Scientist: A tyrosine sits on a helix beside a patch of nonpolar side chains in our target, a HEPN domain-containing protein from Xanthomonadaceae.

The target sequence is: MKNSQPGRRDVMLDGKVVGWFESTGDEERDLELARAKLRESGLERPPLPRWMLIRQQAMDFRDACGLIMNYDLGRRPPEKRPLSIPYVVNTAFCLELYLKALSLRHGNEQRGHDLLKLYDRLPQAAKEAISSKIPDAQQEAQHPRPVDLRDLLAVIKDNFSQWRYAHEYGELRTAQMTELYLLRALFHRACLT

The starting minibinder is: MTLEDELINLALEMAEENGASVRETVTLAMGFLMAYTNPSDEELEEFYREAKRRAREFAERRR

Structure prediction before any mutation:
């Protein structure tokens, strides 16, 4: 419903007028007033929790790894894969963000880039959520060997800390690519439960 | 042409070939920058804005 009175703005939700306020002439302040009116009526939809926003960022880097695989790593012999460094770095960011999201979901905000510390500082319930998804992630990644999660994270942690300045990985082996995929799939599944 | 421009161009090429969204393209460019450089938070934010601007322009011109 439109407000025909000067200076009055209707607050609309799903096509219905649920309140009104006096316009301030400033769009940002008017938006704040509209949100306040919705809150007074119990109709303001809450924003997504921060852990879900962090999870979405992790998923973006997960998708980026898929694009890198399709464009470069899946098309070329190992010695001619110039995007191996971005693949490893994007994986590391993906895992870092998933760990931070899961930690925050359980009330513990973490900082930093050390994948092993991020994992070790998770509450036990979060670690169990990750462990419970290992069989499904192994099946998805076609990785039948037993998974030593802390050992895999330690290997990736060392690679990540070196890649910006001193080390170029021109060649990723299929086994390393499978392990990186396994970790992304595992943490993805853990964060969606 | 700067390194930053080259990294955005690479992300745009991948977007064209793979049908990537603007969001996916910007994420690729950001990952490239962080992989090959050590940007400060300010440098990363400036790069994000430029990558987003160029990705939107690229997507609009293809449509």
């Amino acid at each position: 419903m439109k407000n025909s009175q000067p200076g009055r703005r209707d607050v609309m939700l799903d096509g219905k007028v649920v309140g009104w306020f006096e316009s301030t002439g400033d769009e940002e302040r008017d938006l704040e007033l509209a949100r306040a009116k919705l809150r007074e009526s119990g109709l303001e939809r809450p924003p997504l929790p921060r852990w879900m926003l962090i999870r979405q960022q992790a998923m973006d880097f997960r998708d980026a790894c898929g694009l890198i695989m399709n464009y470069d790593l899946g098309r070329r012999p190992p010695e001619k894969r110039p995007l191996s460094i971005p693949y490893v770095v994007n994986t590391a960011f993906c895992l870092e963000l998933y760990l931070k999201a899961l930690s925050l979901r359980h009330g513990n905000e973490q900082r930093g880039h050390d994948l092993l510390k991020l994992y070790d500082r998770l509450p036990q319930a979060a670690k169990e959520a990750i462990s419970s998804k290992i069989p499904d992630a192994q099946q998805e990644a076609q990785h039948p060997r037993p998974v030593d999660l802390r050992d895999l994270l330690a290997v990736i942690k060392d690679n990540f800390s070196q890649w910006r300045y001193a080390h170029e990985y021109g060649e990723l082996r299929t086994a390393q690519m499978t392990e990186l995929y396994l970790l992304r799939a595992l943490f993805h599944r853990a964060c969606l439960t | 042409m700067t390194l930053e421009d080259e990294l955005i161009n690479l992300a745009l090429e991948m977007a064209e070939e793979n049908g990537a969204s603007v969001r996916e393209t910007v994420t690729l460019a950001m990952g490239f920058l962080m992989a090959y450089t050590n940007p400060s938070d300010e440098e990363l934010e400036e790069f994000y804005r430029e990558a987003k601007r160029r990705a939107r322009e690229f997507a609009e011109r293809r449509r």

What are the comparisons based on?

Colleague: Every structure and outcome is computed, with nothing measured in a lab.

Scientist: How do the binder substitutions L10→Y and E24→D fare together? L10 grazes the target's Y71 and L83, and E24 lies near its like-charged D63.

Colleague: The mutant scores below the starting design, which remains the current lead. Its placement is uncertain, and neither substitution can be blamed alone.

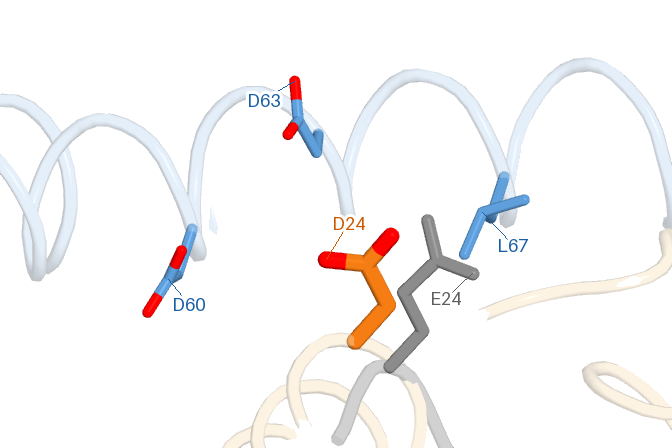
E24→D near target D60, D63 and L67, with the old side chain gray, the new one orange and target residues blue. These views use one predicted model apiece and draw its polar contacts as dashes; the text goes by what most predictions agree on, which may be fewer bonds.

Scientist: What about L10→F with E17→R? Binder E17 rests against target Y71 and forms a salt bridge with R75.

Colleague: That pair is predicted to destabilize the complex, and no reliable arrangement emerges. Arginine might repel R75, but the bulkier residue at 10 could also be responsible.

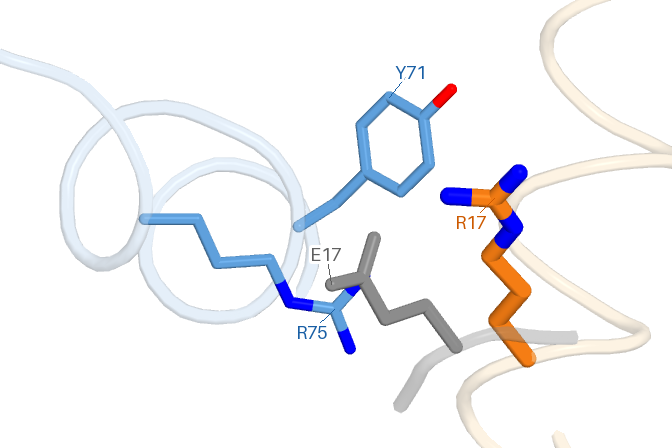
E17→R beside target Y71 and R75.

Scientist: And L10→I alone, at that light contact with Y71 and L83?

Colleague: It scores about level with the current lead and is set aside. Isoleucine makes no lasting target contact, suggesting that leucine's touch contributes little.

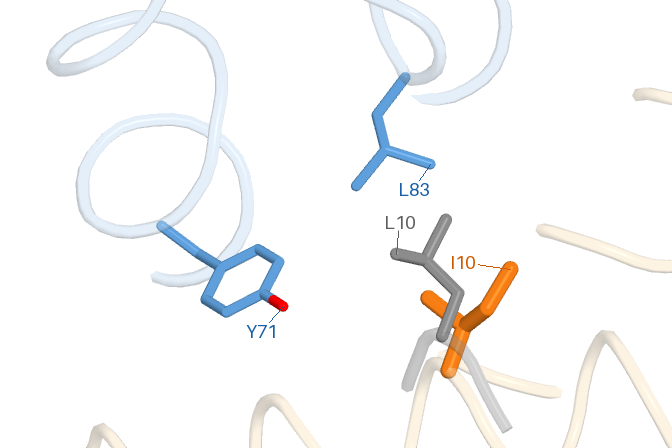
L10→I near target Y71 and L83.

Scientist: Suppose E17→A comes with N18→Y. E17 has its Y71 and R75 contacts, and binder N18 lies against target L67.

Colleague: The prediction is essentially unchanged, so neither is kept. A17 loses its contacts, while Y18 meets target N70 and Y71 and hydrogen-bonds to the N70 backbone. A gain may be offsetting a loss.

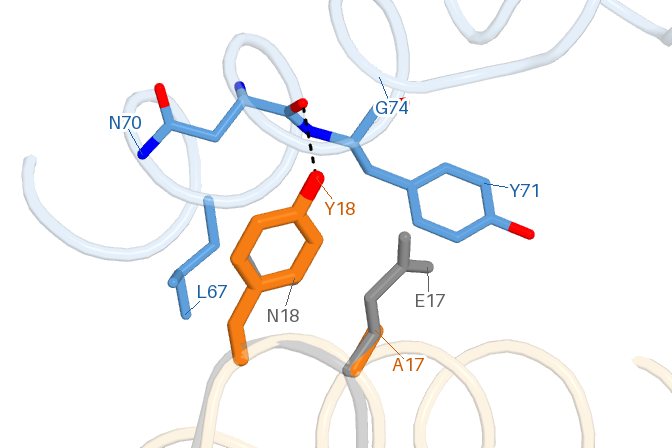
N18→Y and E17→A near target L67, N70, Y71 and G74, with the old binder laid onto the new pose.

Scientist: How about E24→Q with M34→L? E24 faces D63, and binder M34 touches the target's F61 and F93.

Colleague: This mutant is predicted to stabilize the complex and becomes the current lead. Q24 only brushes D63 and L67, and L34 has no persistent contact. Relief of charge repulsion is a plausible reason, though the substitutions aren't separated.

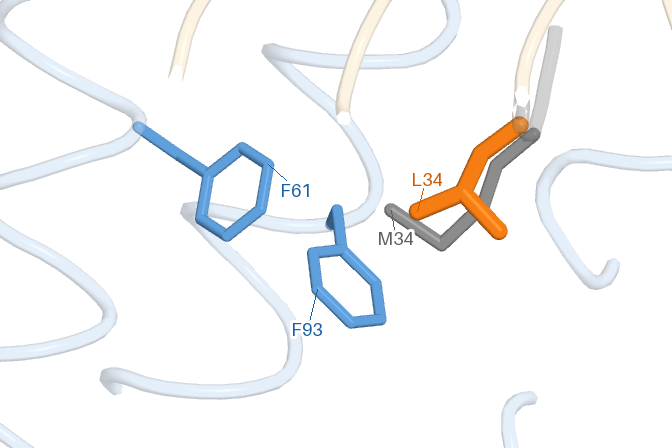
M34→L beside target F61 and F93.

Scientist: Take M14→Y with R23→E. Binder M14 nestles among target L67, I68, Y71 and L83, while R23 touches Q56 and forms a salt bridge with D60.

Colleague: The pair scores far below the current lead, with no dependable binding geometry. Tyrosine may crowd the nonpolar patch, and glutamate would put a negative charge beside D60. Either could hurt.

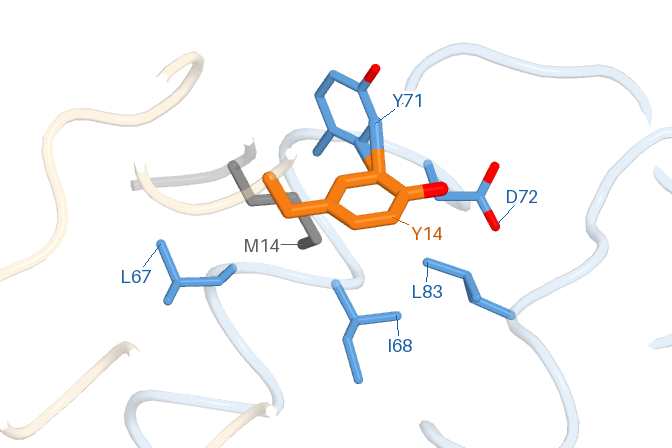
M14→Y among target L67, I68, Y71, D72 and L83.

Scientist: What does L28→W do? That binder leucine sits against target A64, L67 and I68.

Colleague: It is predicted to destabilize the complex severely, leaving the binder's position unresolved. Leucine already fits against that helix, and an indole ring probably needs more room than there is.

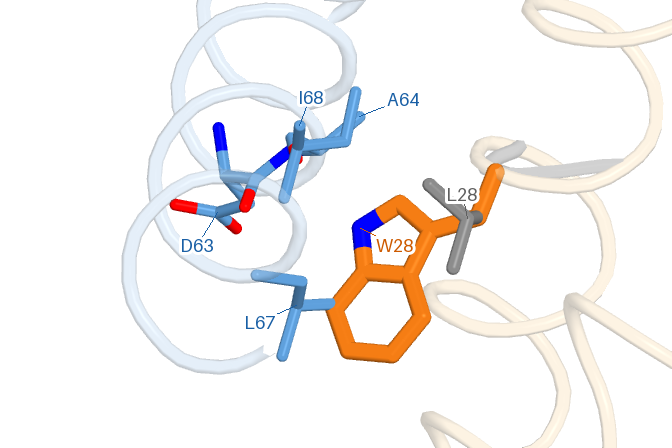
L28→W near target D63, A64, L67 and I68, with the mutant laid onto the earlier pose.

Scientist: And M14→I, where methionine reaches L67, I68, Y71 and L83?

Colleague: It scores far above the current lead and replaces it. I14 retains only L67 and Y71, so the contacts alone don't explain the gain. Perhaps a compact, less flexible side chain seats more easily than methionine or a large ring.

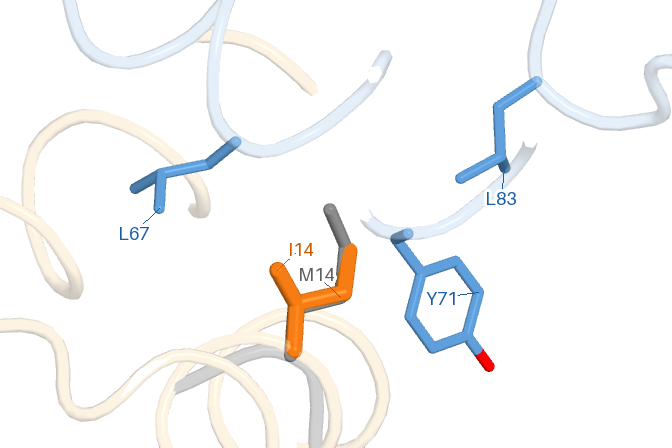
M14→I near target L67, Y71 and L83, with the old binder laid onto the new pose.

Scientist: What happens with A35→Y and R56→W? Binder A35 touches target P86 and V89, and binder R56 forms a salt bridge with target D26.

Colleague: A large destabilization is predicted, so both are dropped. Y35 reaches target I85, V89 and W163, but W56 holds no contact. Binder F32 also loses I68, and binder Y36 loses P86. The tyrosine may pry the helix away, though the missing salt bridge could matter too.

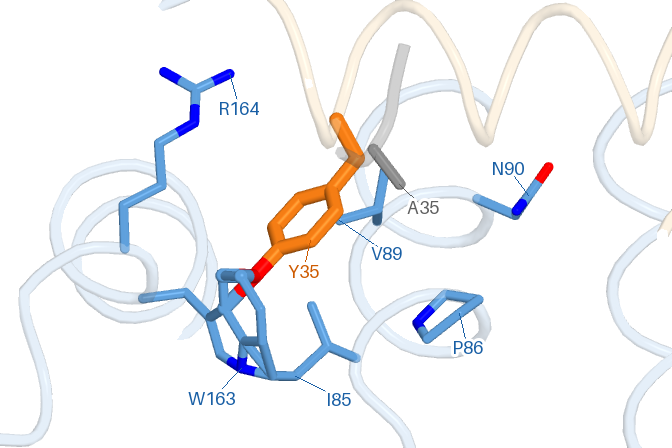
A35→Y among target I85, P86, V89, N90, W163 and R164.

Scientist: Consider N18→F by itself, where asparagine touches L67.

Colleague: The mutant scores above the current lead and takes over. F18 spreads across L67, N70 and Y71, although binder E17 loses its Y71 contact. The ring probably buries more nonpolar surface. Tyrosine may have done likewise earlier, masked by E17→A.

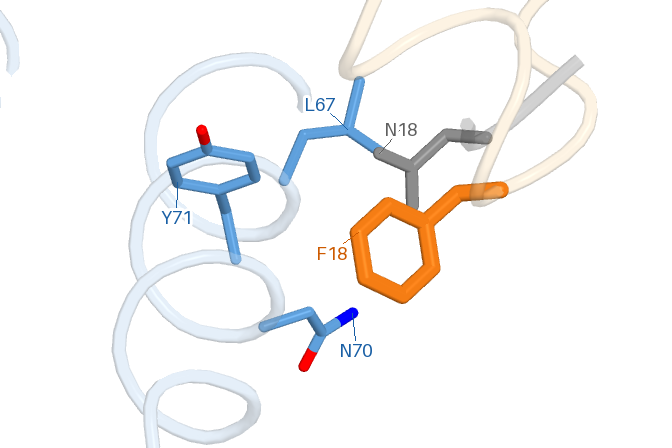
N18→F against target L67, N70 and Y71.

Scientist: What of A20→L, in a binder loop that just skims target L67?

Colleague: The predicted stability holds about steady, and alanine stays. L20 makes fuller contact with L67, and binder E17 regains Y71 as L10 loses it. Extra bulk here seems to add little.

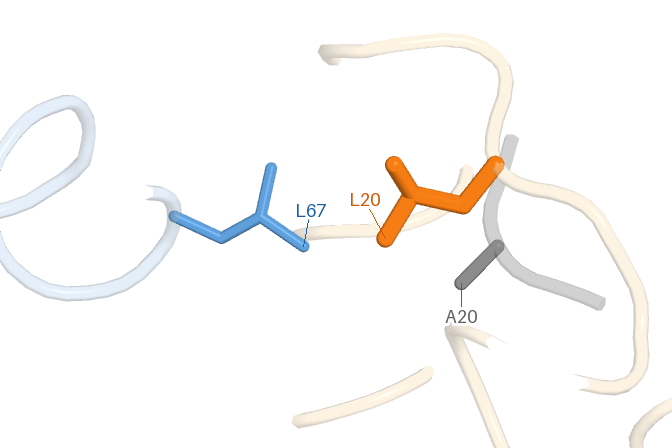
A20→L beside target L67.

Scientist: And A35→F alone, at the contact with P86 and V89?

Colleague: It scores far below the current lead, and the binder can't be placed with confidence. With R56 intact this time, a ring at 35 is enough to do the damage, probably through crowding.

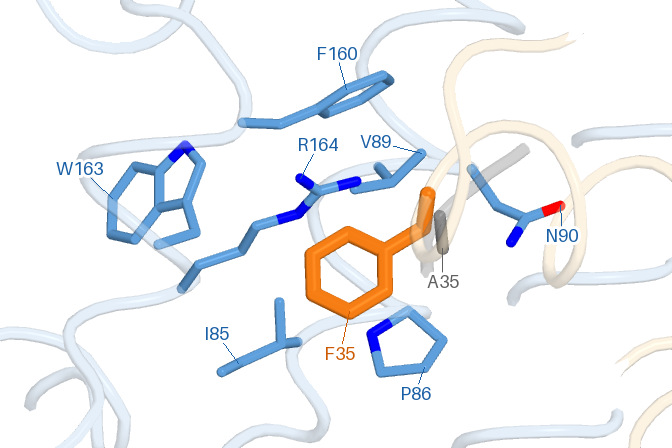
A35→F among target I85, P86, V89, N90, F160, W163 and R164.

Scientist: Suppose F18→N and L34→M restore the original residues. F18 covers L67, N70 and Y71, and L34 now touches F93.

Colleague: The reversal is predicted to destabilize the complex, so F18 and L34 stay. N18 keeps only L67, while M34 reaches F61 and F93. Binder E17 picks up Y71 and Q24 picks up L67, but binder G31 loses its backbone hydrogen bond to target N90. The result fits the earlier benefit of F18, without settling position 34.

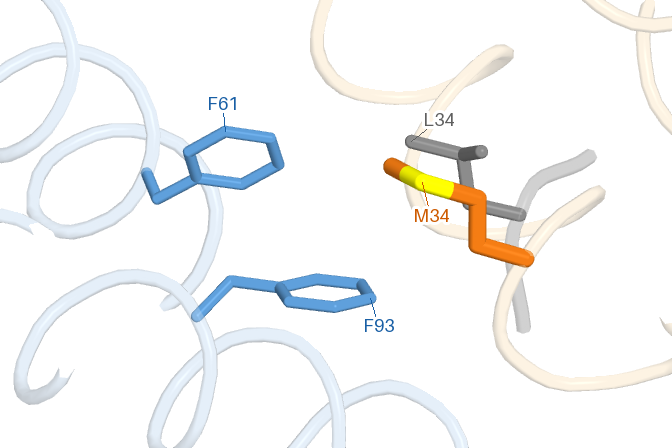
L34→M beside target F61 and F93.

Scientist: How does A35→G fare, removing the methyl group that meets P86 and V89?

Colleague: That mutant falls far below the current lead. G35 only grazes target I85, V89 and R164, and the G31 bond to N90 disappears. Alanine seems to fill a space too tight for rings, and glycine may also loosen the helix.

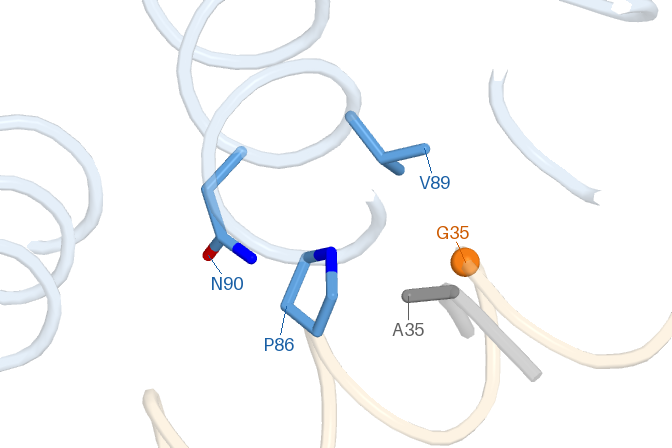
A35→G near target P86, V89 and N90.

Scientist: What about G31→F? This binder glycine hydrogen-bonds to target N90 through its backbone.

Colleague: It is predicted to destabilize the complex greatly and isn't kept. F31 preserves the bond and touches target F61, A64, C65, I68, P86 and N90. Those contacts probably reflect crowding where glycine lets the helix lie close.

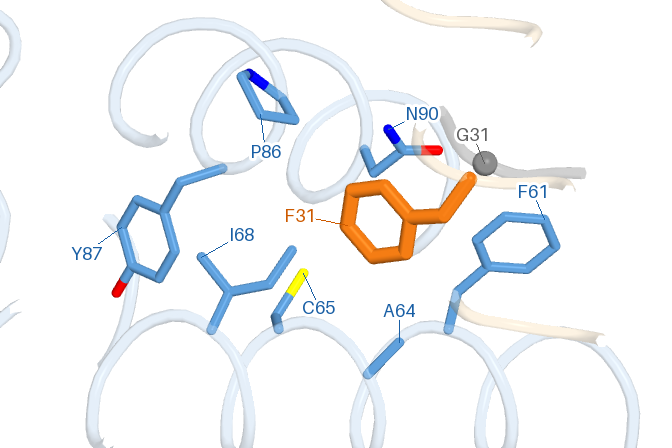
G31→F among target F61, A64, C65, I68, P86, Y87 and N90.

Scientist: And R23→N, where arginine rests against target D60 in a salt bridge?

Colleague: It scores below the current lead, so arginine stays. The shorter, neutral N23 hardly reaches D60. Together with the earlier glutamate mutant, this suggests that a long, positive side chain suits the spot.

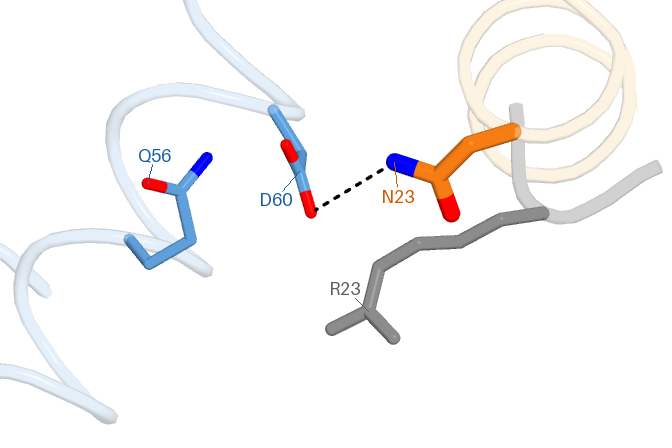
R23→N near target Q56 and D60.

Scientist: What about S21→T with Y48→R? Neither binder residue has a stable target contact.

Colleague: The pair is predicted to stabilize the complex and is carried forward. Neither new residue holds a contact either. Elsewhere, binder Q24 now touches and hydrogen-bonds to D63, L34 gains F61, and L10 loses Y71. The effect may be indirect, and neither substitution can be credited alone.

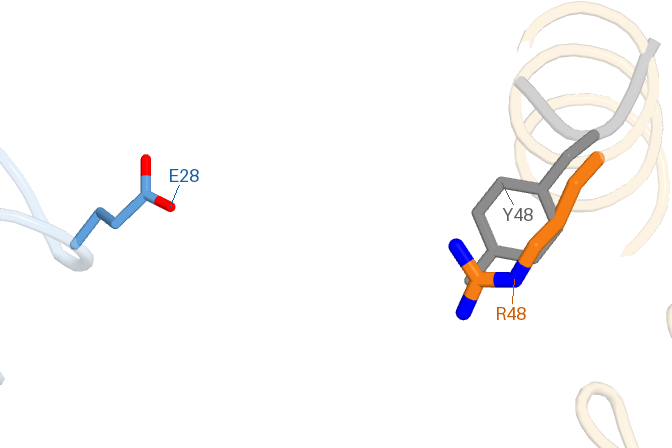
Y48→R with target E28.

Scientist: Which design comes out best overall?

Colleague: That last mutant, carrying M14→I, N18→F, S21→T, E24→Q, M34→L and Y48→R. It scores far above the start, and its interface is predicted with confidence.

Its sequence is: MTLEDELINLALEIAEEFGATVRQTVTLAMGFLLAYTNPSDEELEEFRREAKRRAREFAERRR

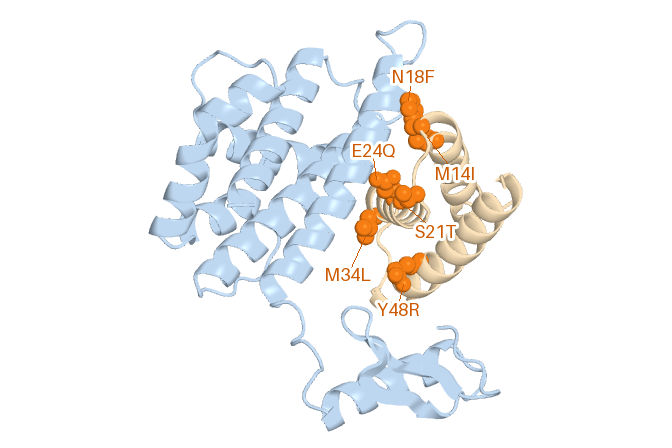
The final complex, with the target pale blue, the binder pale orange and side chains that differ from the start as orange spheres.

Scientist: So what does this target want from a binder?

Colleague: The predictions favor nonpolar side chains of carefully matched size. On the binder's first helix, compact I14 and aromatic F18 cover target L67 and Y71. On the second, L28 fits against A64, L67 and I68, while G31 and A35 allow a close approach to N90, P86 and V89. Binder T27, F32, L34 and Y36 extend the interface across F61, F93, I68, I85 and P86, though none is tested alone.

At the acidic edge, the predictions favor positive R23 opposite D60 and, less certainly, neutral Q24 beside D63. They argue against large rings at binder positions 28, 31 and 35, glycine at 35, and giving up the salt bridge to D60.